The target is Cullin-associated NEDD8-dissociated protein 1 from flowering plants (Mesangiospermae), or a portion of it: MSLPDHYDVKMPCHLILSKLADKCPSAVLAVLDSLVDPLQKTINFKPKQDAVKQEVDRNEDMIRSALRAIASLNRISGGDCSHKFKNLMTEISRSPALSEKYYSIRNE

The starting binder is an antibody Fv: VH: QVQLVQSGAEVRKPGASVTVSCKTSGYTLTRDDFVWVRQAPGQGLEWMGVIEPNYSAAYFAQKFKGRVTLTRDTSTSTVFMELSSLRSDDTAIYYCARRTFYDPETDEYVEEMFWGQGTLVTVSS VL: DIVMTQSPLSLPVTPGEAASISCRSSQSLLDFAGFTLLDWYLQKPGQSPQLLIYLVDKLATGVPHRFSGSGSGTEFTLKISRVEAEDVGVYYCMQDIFLGTFGQGTKVEIK

Here is the predicted structure of the unmutated complex.
């Protein structure tokens, strides 16, 4: 159960998901609901209060990585998406911090 | 169930600083936003800022940048608003509010907002 | 800063009468995800504010269905189909694009 660091596993998975969304949108959309909970947990993960700066910065990178995947999912969903994914997008929209990061990602 | 209890009324002289605390009770949701709003006597509501402890982020209305600081103490479930370089026109009731979001497993996105009782800060010579 | 302008600023009503409050923003409140970030609050006499409506037209928990919201872009409306005595107070629209801004408030009172 102890993953070697969730950063080293999750960030490559987010990149793969972004690429799969572009390459196989129908396949990705068919499992969209199952992708929401892990992505939601990732963007809401709280570093420990005593986390050192390096850990905080890595968590920031993880959140941005997840948001890139979410942006790819949003792009292919076409507005007719599950309630779960729409709720995830609402959470991002209603958070100044997540919105700021999301917008930054869209501008490359 | 969420409740917010704010610290008591404060009197300060111009140039001083004041800190208002806002203690939450009940369970903590996955993500919390804490908004600070003030209301001068006989006036409308004025948005001051928001702290998102989950992302170590705080944002402030331009009017208050450089004078307001928002912080959190997780061990006591308390958020703090400090306003410095006080002026007489800072006399107001200061409110904290917690915005919460229900579990995304529901079919509908739902927001709730819980408000503290307000803290009167009086700035007089 | 986004300026929110309400009208009217004072609205005396007879119980059972409908009420309508307008709110205009200085720029579009549509965000990157297609949501319009406009909320309505009520502050009853002597009380803290309370959320009535979020995201233009969604009723907050416990808010009676006589309240409704509508609008898009820069123009928004709060309606009360039949005003009750408990609806007295000051109504505020608020935009939530990144940094919030309240309107001036509309005082609803019973004549």
């Amino acid at each position: 159960m102890s993953l070697p660091d969730h950063y080293d596993v999750k960030m490559p998975c987010h990149l793969i998901l972004s690429k799969l969304a572009d390459k196989c949108p129908s396949a990705v959309l068919a499992v969209l609901d199952s992708l929401v909970d892990p992505l939601q947990k990732t963007i809401n993960f709280k570093p420990k209060q005593d986390a050192v700066k390096q850990e905080v910065d890595r968590n920031e990178d993880m959140i941005r990585s997840a948001l890139r995947a979410i942006a790819s999912l949003n792009r292919i969903s076409g507005g007719d998406c599950s309630h779960k994914f729409k709720n995830l997008m609402t959470e991002i929209s209603r958070s100044p911090a997540l919105s700021e990061k999301y917008y930054s990602i869209r501008n490359e | 169930q969420v409740q917010l209890v704010q610290s008591g009324a404060e009197v300060r002289k111009p140039g001083a600083s004041v800190t208002v605390s806002c203690k939450t009770s009940g369970y903590t949701l996955t993500r919390d936003d804490f908004v600070w709003v003030r209301q001068a006597p006989g006036q409308g509501l004025e948005w001051m800022g928001v702290i998102e402890p989950n992302y170590s982020a705080a944002y402030f209305a331009q009017k208050f940048k450089g004078r307001v600081t928002l912080t959190r103490d997780t061990s006591t479930s308390t958020v703090f608003m400090e306003l410095s370089s006080l002026r007489s026109d800072d006399t107001a009731i200061y409110y904290c509010a917690r915005r919460t979001f229900y579990d995304p497993e529901t079919d509908e996105y739902v927001e709730e907002m819980f408000w503290g009782q307000g803290t009167l800060v009086t700035v007089s010579s | 800063d986004i300026v929110m302008t309400q009208s009217p600023l004072s609205l005396p009503v007879t119980p059972g009468e409908a009420a309508s409050i307008s709110c205009r923003s200085s720029q579009s409140l549509l965000d990157f995800a297609g949501f319009t970030l406009l909320d309505w609050y009520l502050q009853k006499p002597g009380q803290s504010p309370q959320l009535l409506i979020y995201l233009v037209d969604k009723l907050a928990t416990g808010v009676p269905h006589r309240f409704s919201g509508s609008g898009s872009g820069t123009e928004f409306t709060l309606k009360i189909s039949r005003v009750e005595a408990e609806d007295v107070g000051v109504y505020y629209c608020m935009q939530d694009i990144f940094l919030g801004t309240f309107g001036q408030g509309t005082k609803v009172e019973i004549k």

The site is mostly helical. At its centre, target R94 forms salt bridges with VH E111, VL D39 and VL D96. CDR-H2 covers target S95 to L98 and reaches over to N44 and K46, while CDR-L1 lies along target M89 to S93. Numbering is sequential along each chain, and binder residues are marked VH or VL. All structures and changes in binding here come from computation on predicted interfaces, not from measurement.

In trial 1, VH E108→S/VL D31→S is expected to lower affinity for the target. VH E108 only grazes target H83 and N87, whereas VL D31 makes a hydrogen bond to target S93 that the shorter serine loses. That looks the likelier cost, although VH Y109 also loses packing against target T90 and E91. The starting design remains the parent, the best so far and the base for the next trial.

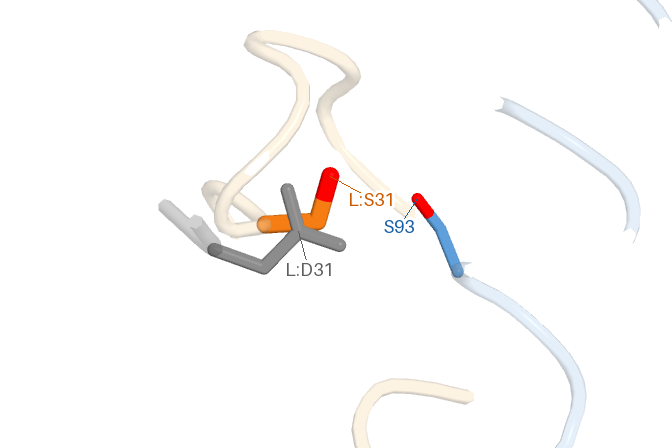
VL D31→S beside target S93, with the old side chain gray, the new one orange and the target residue blue. In every panel, a dashed line is a polar contact in that particular model; a bond that most other predictions lack is treated as absent in the text.

Trial 2 is VH S56→D/VL F35→V, and the predicted verdict is stabilizing for binding. VH S56 has no lasting contact, but the aspartate forms a salt bridge with target K46. The VL valine keeps the ring's contact with target T90 and gives up M89 and S93, while VL F32 picks up M89. The new charge pair plausibly helps, though neither mutation is tested alone. Both pass into the parent.

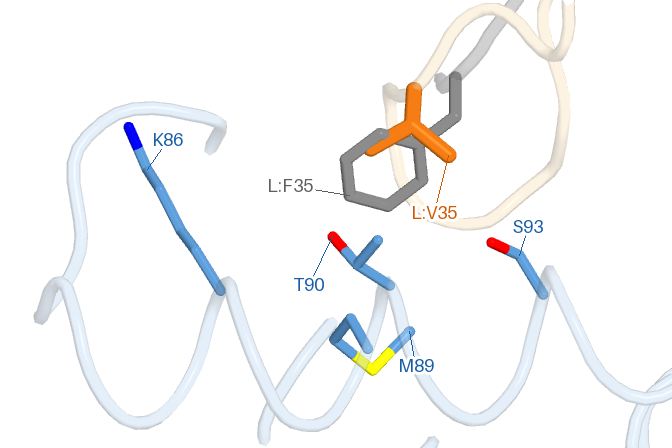
VL F35→V with target K86, M89, T90 and S93.

Should trial 3's VH N54→K/VH A57→S be adopted, the target is predicted to be held about as tightly. The lysine exchanges a hydrogen bond to the backbone of target N44 for packing on that residue, perhaps an even trade. VH position 57 just brushes target A97 either way. Neither mutation is kept.

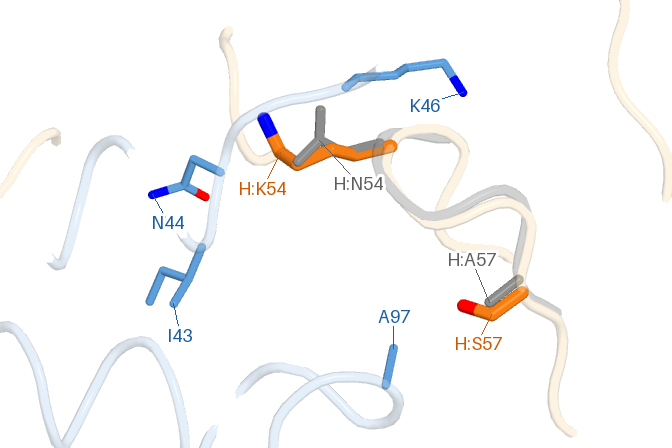
VH N54→K/VH A57→S with target I43, N44, K46 and A97.

The VH N54→K/VL D96→S variant of trial 4 is modelled as binding about equally well. This time the lysine both packs against target N44 and hydrogen-bonds to it. The VL serine replaces a salt bridge to target R94 with a hydrogen bond, which may suffice because other carboxylates still surround the arginine. The parent stays.

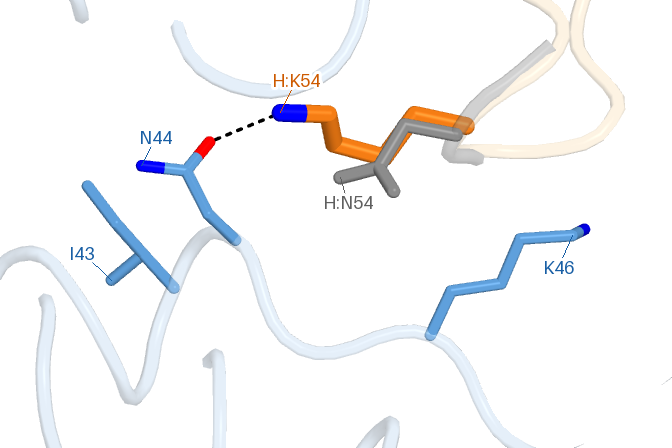
VH N54→K with target I43, N44 and K46.

In trial 5, VH N54→K/VH Y55→F/VH R99→I/VL F32→Y is expected to leave affinity essentially intact. The lysine again engages target N44. Without its hydroxyl, VH position 55 loses its hydrogen bonds to target I43 and N44; it also leaves I63 but still rests on A97 and L98. The isoleucine removes both a like charge near target R94 and a hydrogen bond to its backbone. VL Y32 shifts off target M89, I92, S93 and S99 toward R106 and N107. Gains and losses seem to cancel, and nothing is carried forward.

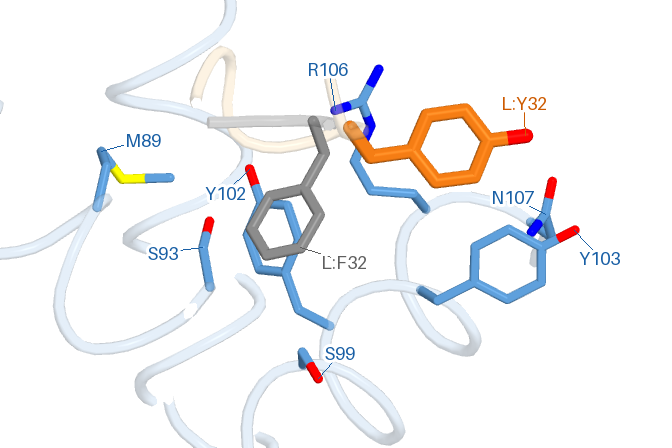
VL F32→Y with target M89, S93, S99, Y102, Y103, R106 and N107.

Trial 6 brings VH D33→R/VH R99→N/VH F101→A/VL A33→D, and the computed verdict is neutral. VH positions 99 and 101 let go of target R94, but VH R33 supplies similar packing and backbone bonding, along with the same charge repulsion. VL D33 trades the alanine's contact with target M89 for hydrogen bonds to N74 and Y102 and a salt bridge to R106, while VL D31 loses its bond to target S93. The contacts look redistributed without net benefit, and the parent stands.

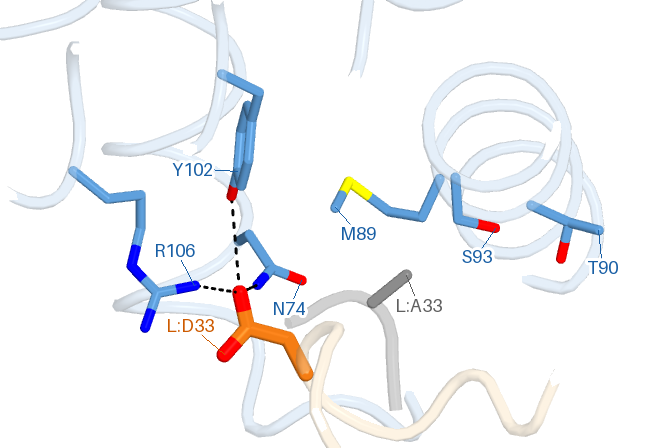
VL A33→D with target N74, M89, T90, S93, Y102 and R106.

With VH N54→A/VH Y102→L in trial 7, the predicted hold on the target is about the same. Hydrogen bonds to target N44 and E91 disappear, but VH R31 gains contacts with both residues, which may compensate. The parent is unchanged.

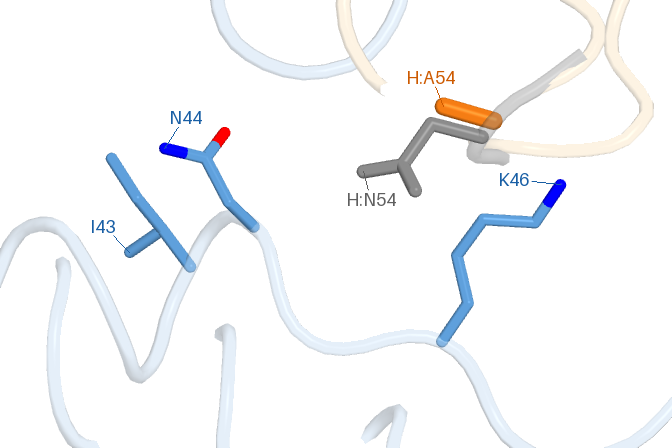
VH N54→A with target I43, N44 and K46.

Trial 8's VH E52→N/VL A33→Y variant is predicted to bind worse. VH E52 lies against target S95, P96 and A97, hydrogen-bonding to S95 and the A97 backbone, and the shorter, uncharged asparagine keeps none of this. The VL tyrosine makes broad contact, but takes over target I92 and S99 from VL F32. A polar anchor thus appears to be traded for partly redundant packing, and the pair is dropped.

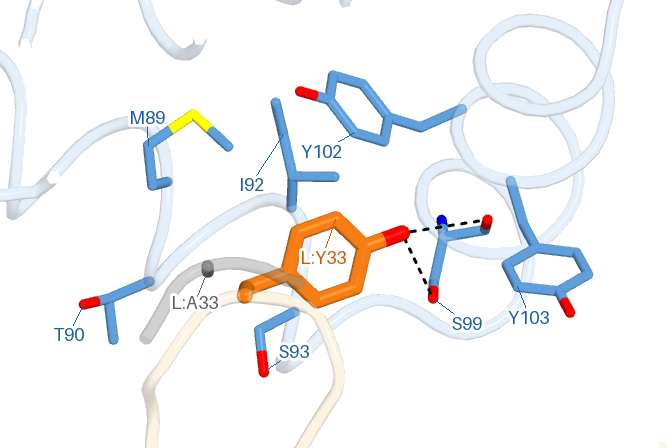
VL A33→Y with target M89, T90, I92, S93, S99, Y102 and Y103.

In trial 9, VH N54→Y/VL F98→Y is expected to reduce affinity. VH position 54 moves from the backbone of target N44 to F45 and K46. VL Y98 gains a hydrogen bond to target E100 but loses the phenylalanine's packing on P96 and E100. Aromatic rings sit well against proline, so that loss may matter, though either mutation could be responsible. Neither is retained.

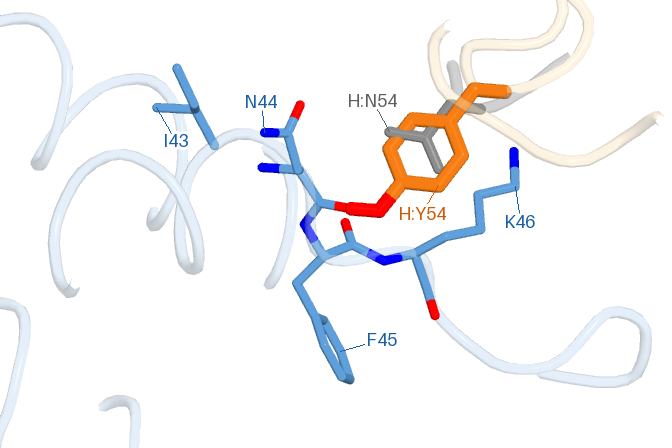
VH N54→Y with target I43, N44, F45 and K46.

For trial 10, the change is VH F101→Y/VH Y102→K, and the prediction is neutral for binding. Either ring at VH position 101 lies against target R94. The lysine loses the hydrogen bond to target E91 and finds no stable partner, suggesting again that this bond is dispensable. The parent carries on.

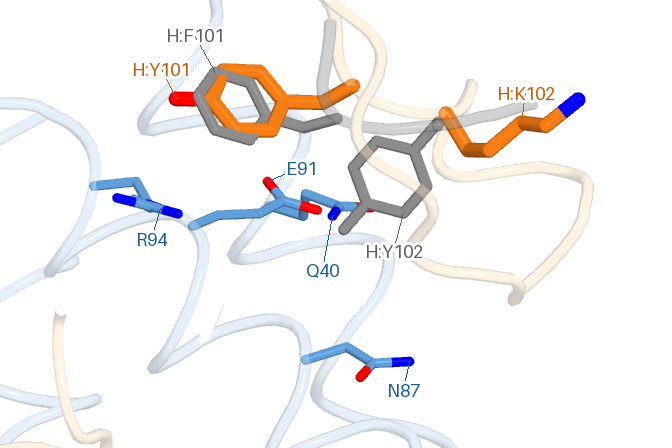
VH F101→Y/VH Y102→K with target Q40, N87, E91 and R94.

Should VH N54→K/VH Y102→R/VL A33→G/VL V35→H be adopted, as in trial 11, the target is expected to be held more tightly. VH R102 forms the salt bridge with target E91 that lysine did not, perhaps through the reach of its guanidinium group. VL H35 replaces the valine's packing on target T90 with a hydrogen bond and leans on K86. The glycine largely releases target M89, and VL D31 moves its hydrogen bond from target S93 to T90. VH K54 rests on target N44, as in earlier neutral trials, so the gain probably arises elsewhere, but no mutation is isolated. All four enter the parent.

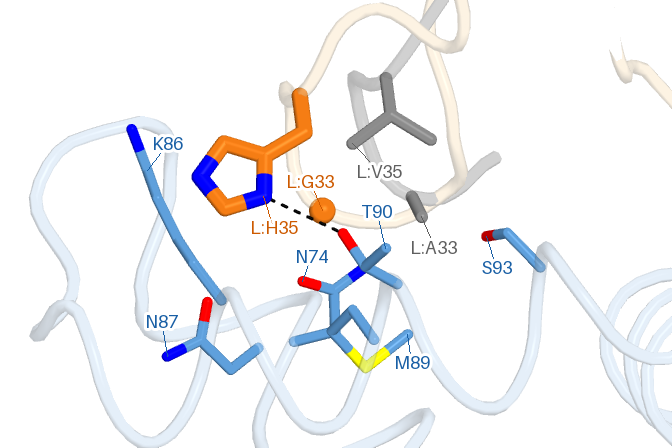
VL A33→G/VL V35→H with target N74, K86, N87, M89, T90 and S93.

The VH Y55→R/VL D96→S variant in trial 12 is computed to bind worse. The arginine hydrogen-bonds to target N44 and still touches L98, but loses A97 and the bond to the I43 backbone. The VL serine again keeps only a hydrogen bond to target R94. Since it was tolerated in trial 4, albeit in an earlier parent, suspicion falls mainly on losing the ring at VH position 55. The parent is retained.

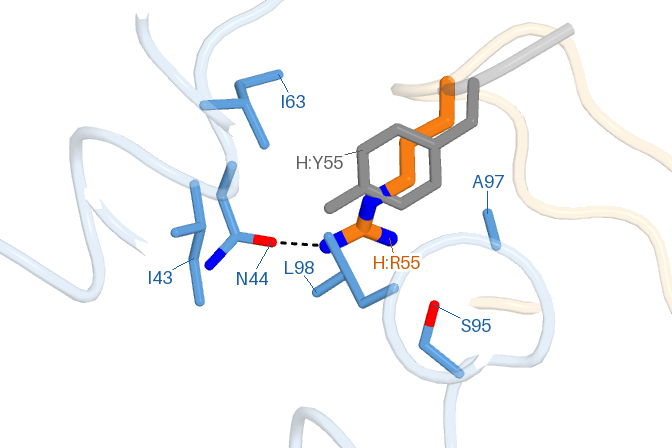
VH Y55→R with target I43, N44, I63, S95, A97 and L98.

In trial 13, VH Y55→Q/VH R102→Q/VL D31→F/VL F32→Q is expected to lower affinity. VH Q55 preserves the tyrosine's contacts, but VH Q102 loses the salt bridge to target E91, and the one between VH D56 and target K46 also goes. VL F31 gives up the hydrogen bond to target T90 and occupies much of the surface vacated by VL F32, whose replacement only hydrogen-bonds to target R106. Moving the ring apparently cannot offset the lost polar contacts, and the set is discarded.

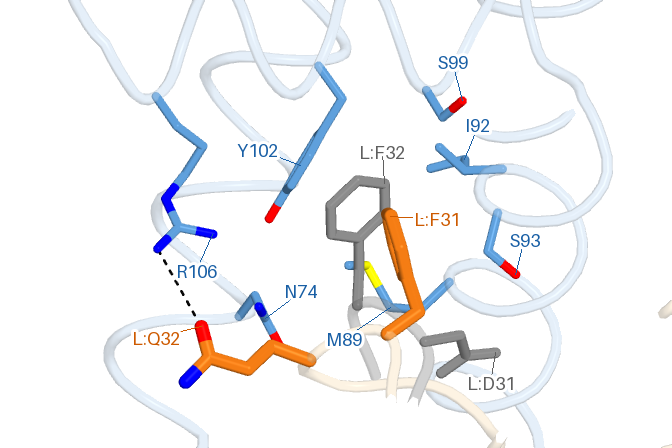
VL D31→F/VL F32→Q with target N74, M89, I92, S93, S99, Y102 and R106.

Trial 14 is VH Y109→L/VL G33→Q, and the predicted verdict is strongly destabilizing for binding. In the parent, VH Y109 spans target N87, T90 and E91, and VL G33 skims target N74, K86 and M89. The variant cannot be placed reliably on the target, so there are no new contacts to explain the drop. Lost aromatic packing or crowding at the glycine are only guesses. The pair is rejected.

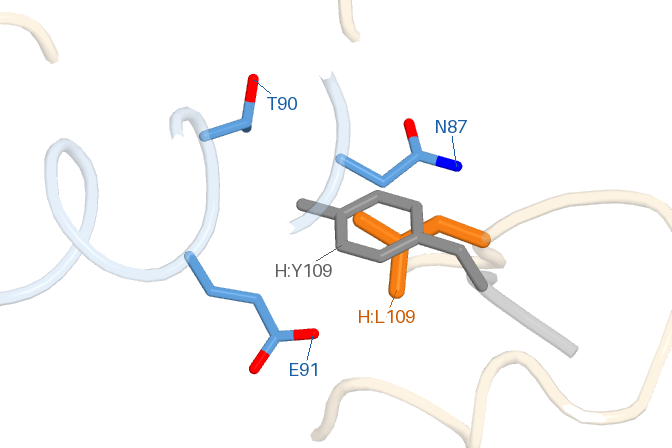
VH Y109→L laid onto the parent's pose, with target N87, T90 and E91.

The best design overall comes from trial 11 and is predicted to bind far better than the start, with a confidently modelled interface. Its net mutations are VH N54→K/VH S56→D/VH Y102→R/VL A33→G/VL F35→H.

Its sequence is: VH: QVQLVQSGAEVRKPGASVTVSCKTSGYTLTRDDFVWVRQAPGQGLEWMGVIEPKYDAAYFAQKFKGRVTLTRDTSTSTVFMELSSLRSDDTAIYYCARRTFRDPETDEYVEEMFWGQGTLVTVSS VL: DIVMTQSPLSLPVTPGEAASISCRSSQSLLDFGGHTLLDWYLQKPGQSPQLLIYLVDKLATGVPHRFSGSGSGTEFTLKISRVEAEDVGVYYCMQDIFLGTFGQGTKVEIK

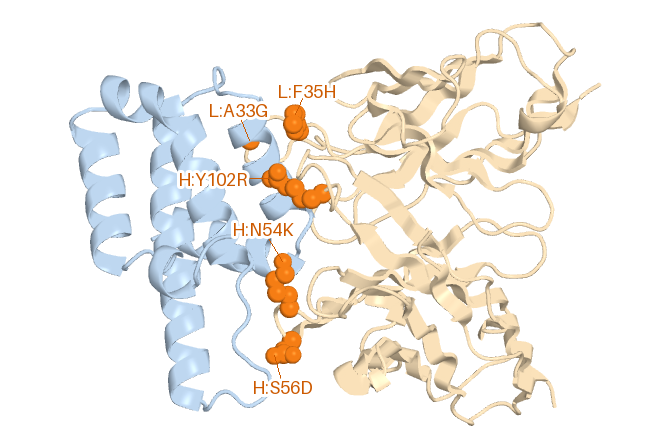
The final complex, with the target pale blue, the binder pale orange and side chains that differ from the start as orange spheres.

The predictions favor a binder that surrounds target R94 with carboxylates (VH E111, VL D39 and, less strictly, VL D96) and keeps VH E52 against target S95 to A97. Farther out, they favor complementary charges: an acid at VH position 56 for target K46 and an arginine at VH position 102 for target E91. Target T90 is best served by hydrogen-bonding side chains such as VL D31 and VL H35.

The favored packing is aromatic, with VH Y55 on target A97 and L98, VH Y59 and VL F98 on target P96 and E100, VH Y109 across target N87 to E91, and VL F32 between target M89 and Y102. VH positions 54, 99 and 101 appear more forgiving. Because the mutations always come in groups, each preference is an inference. Still, the predictions argue against shortening and neutralizing VH E52, replacing VL D31, or removing the rings at VH Y55, VH Y109 and VL F32. They also urge caution with tyrosine at VH position 54 or VL position 98, and with tyrosine or glutamine at VL position 33.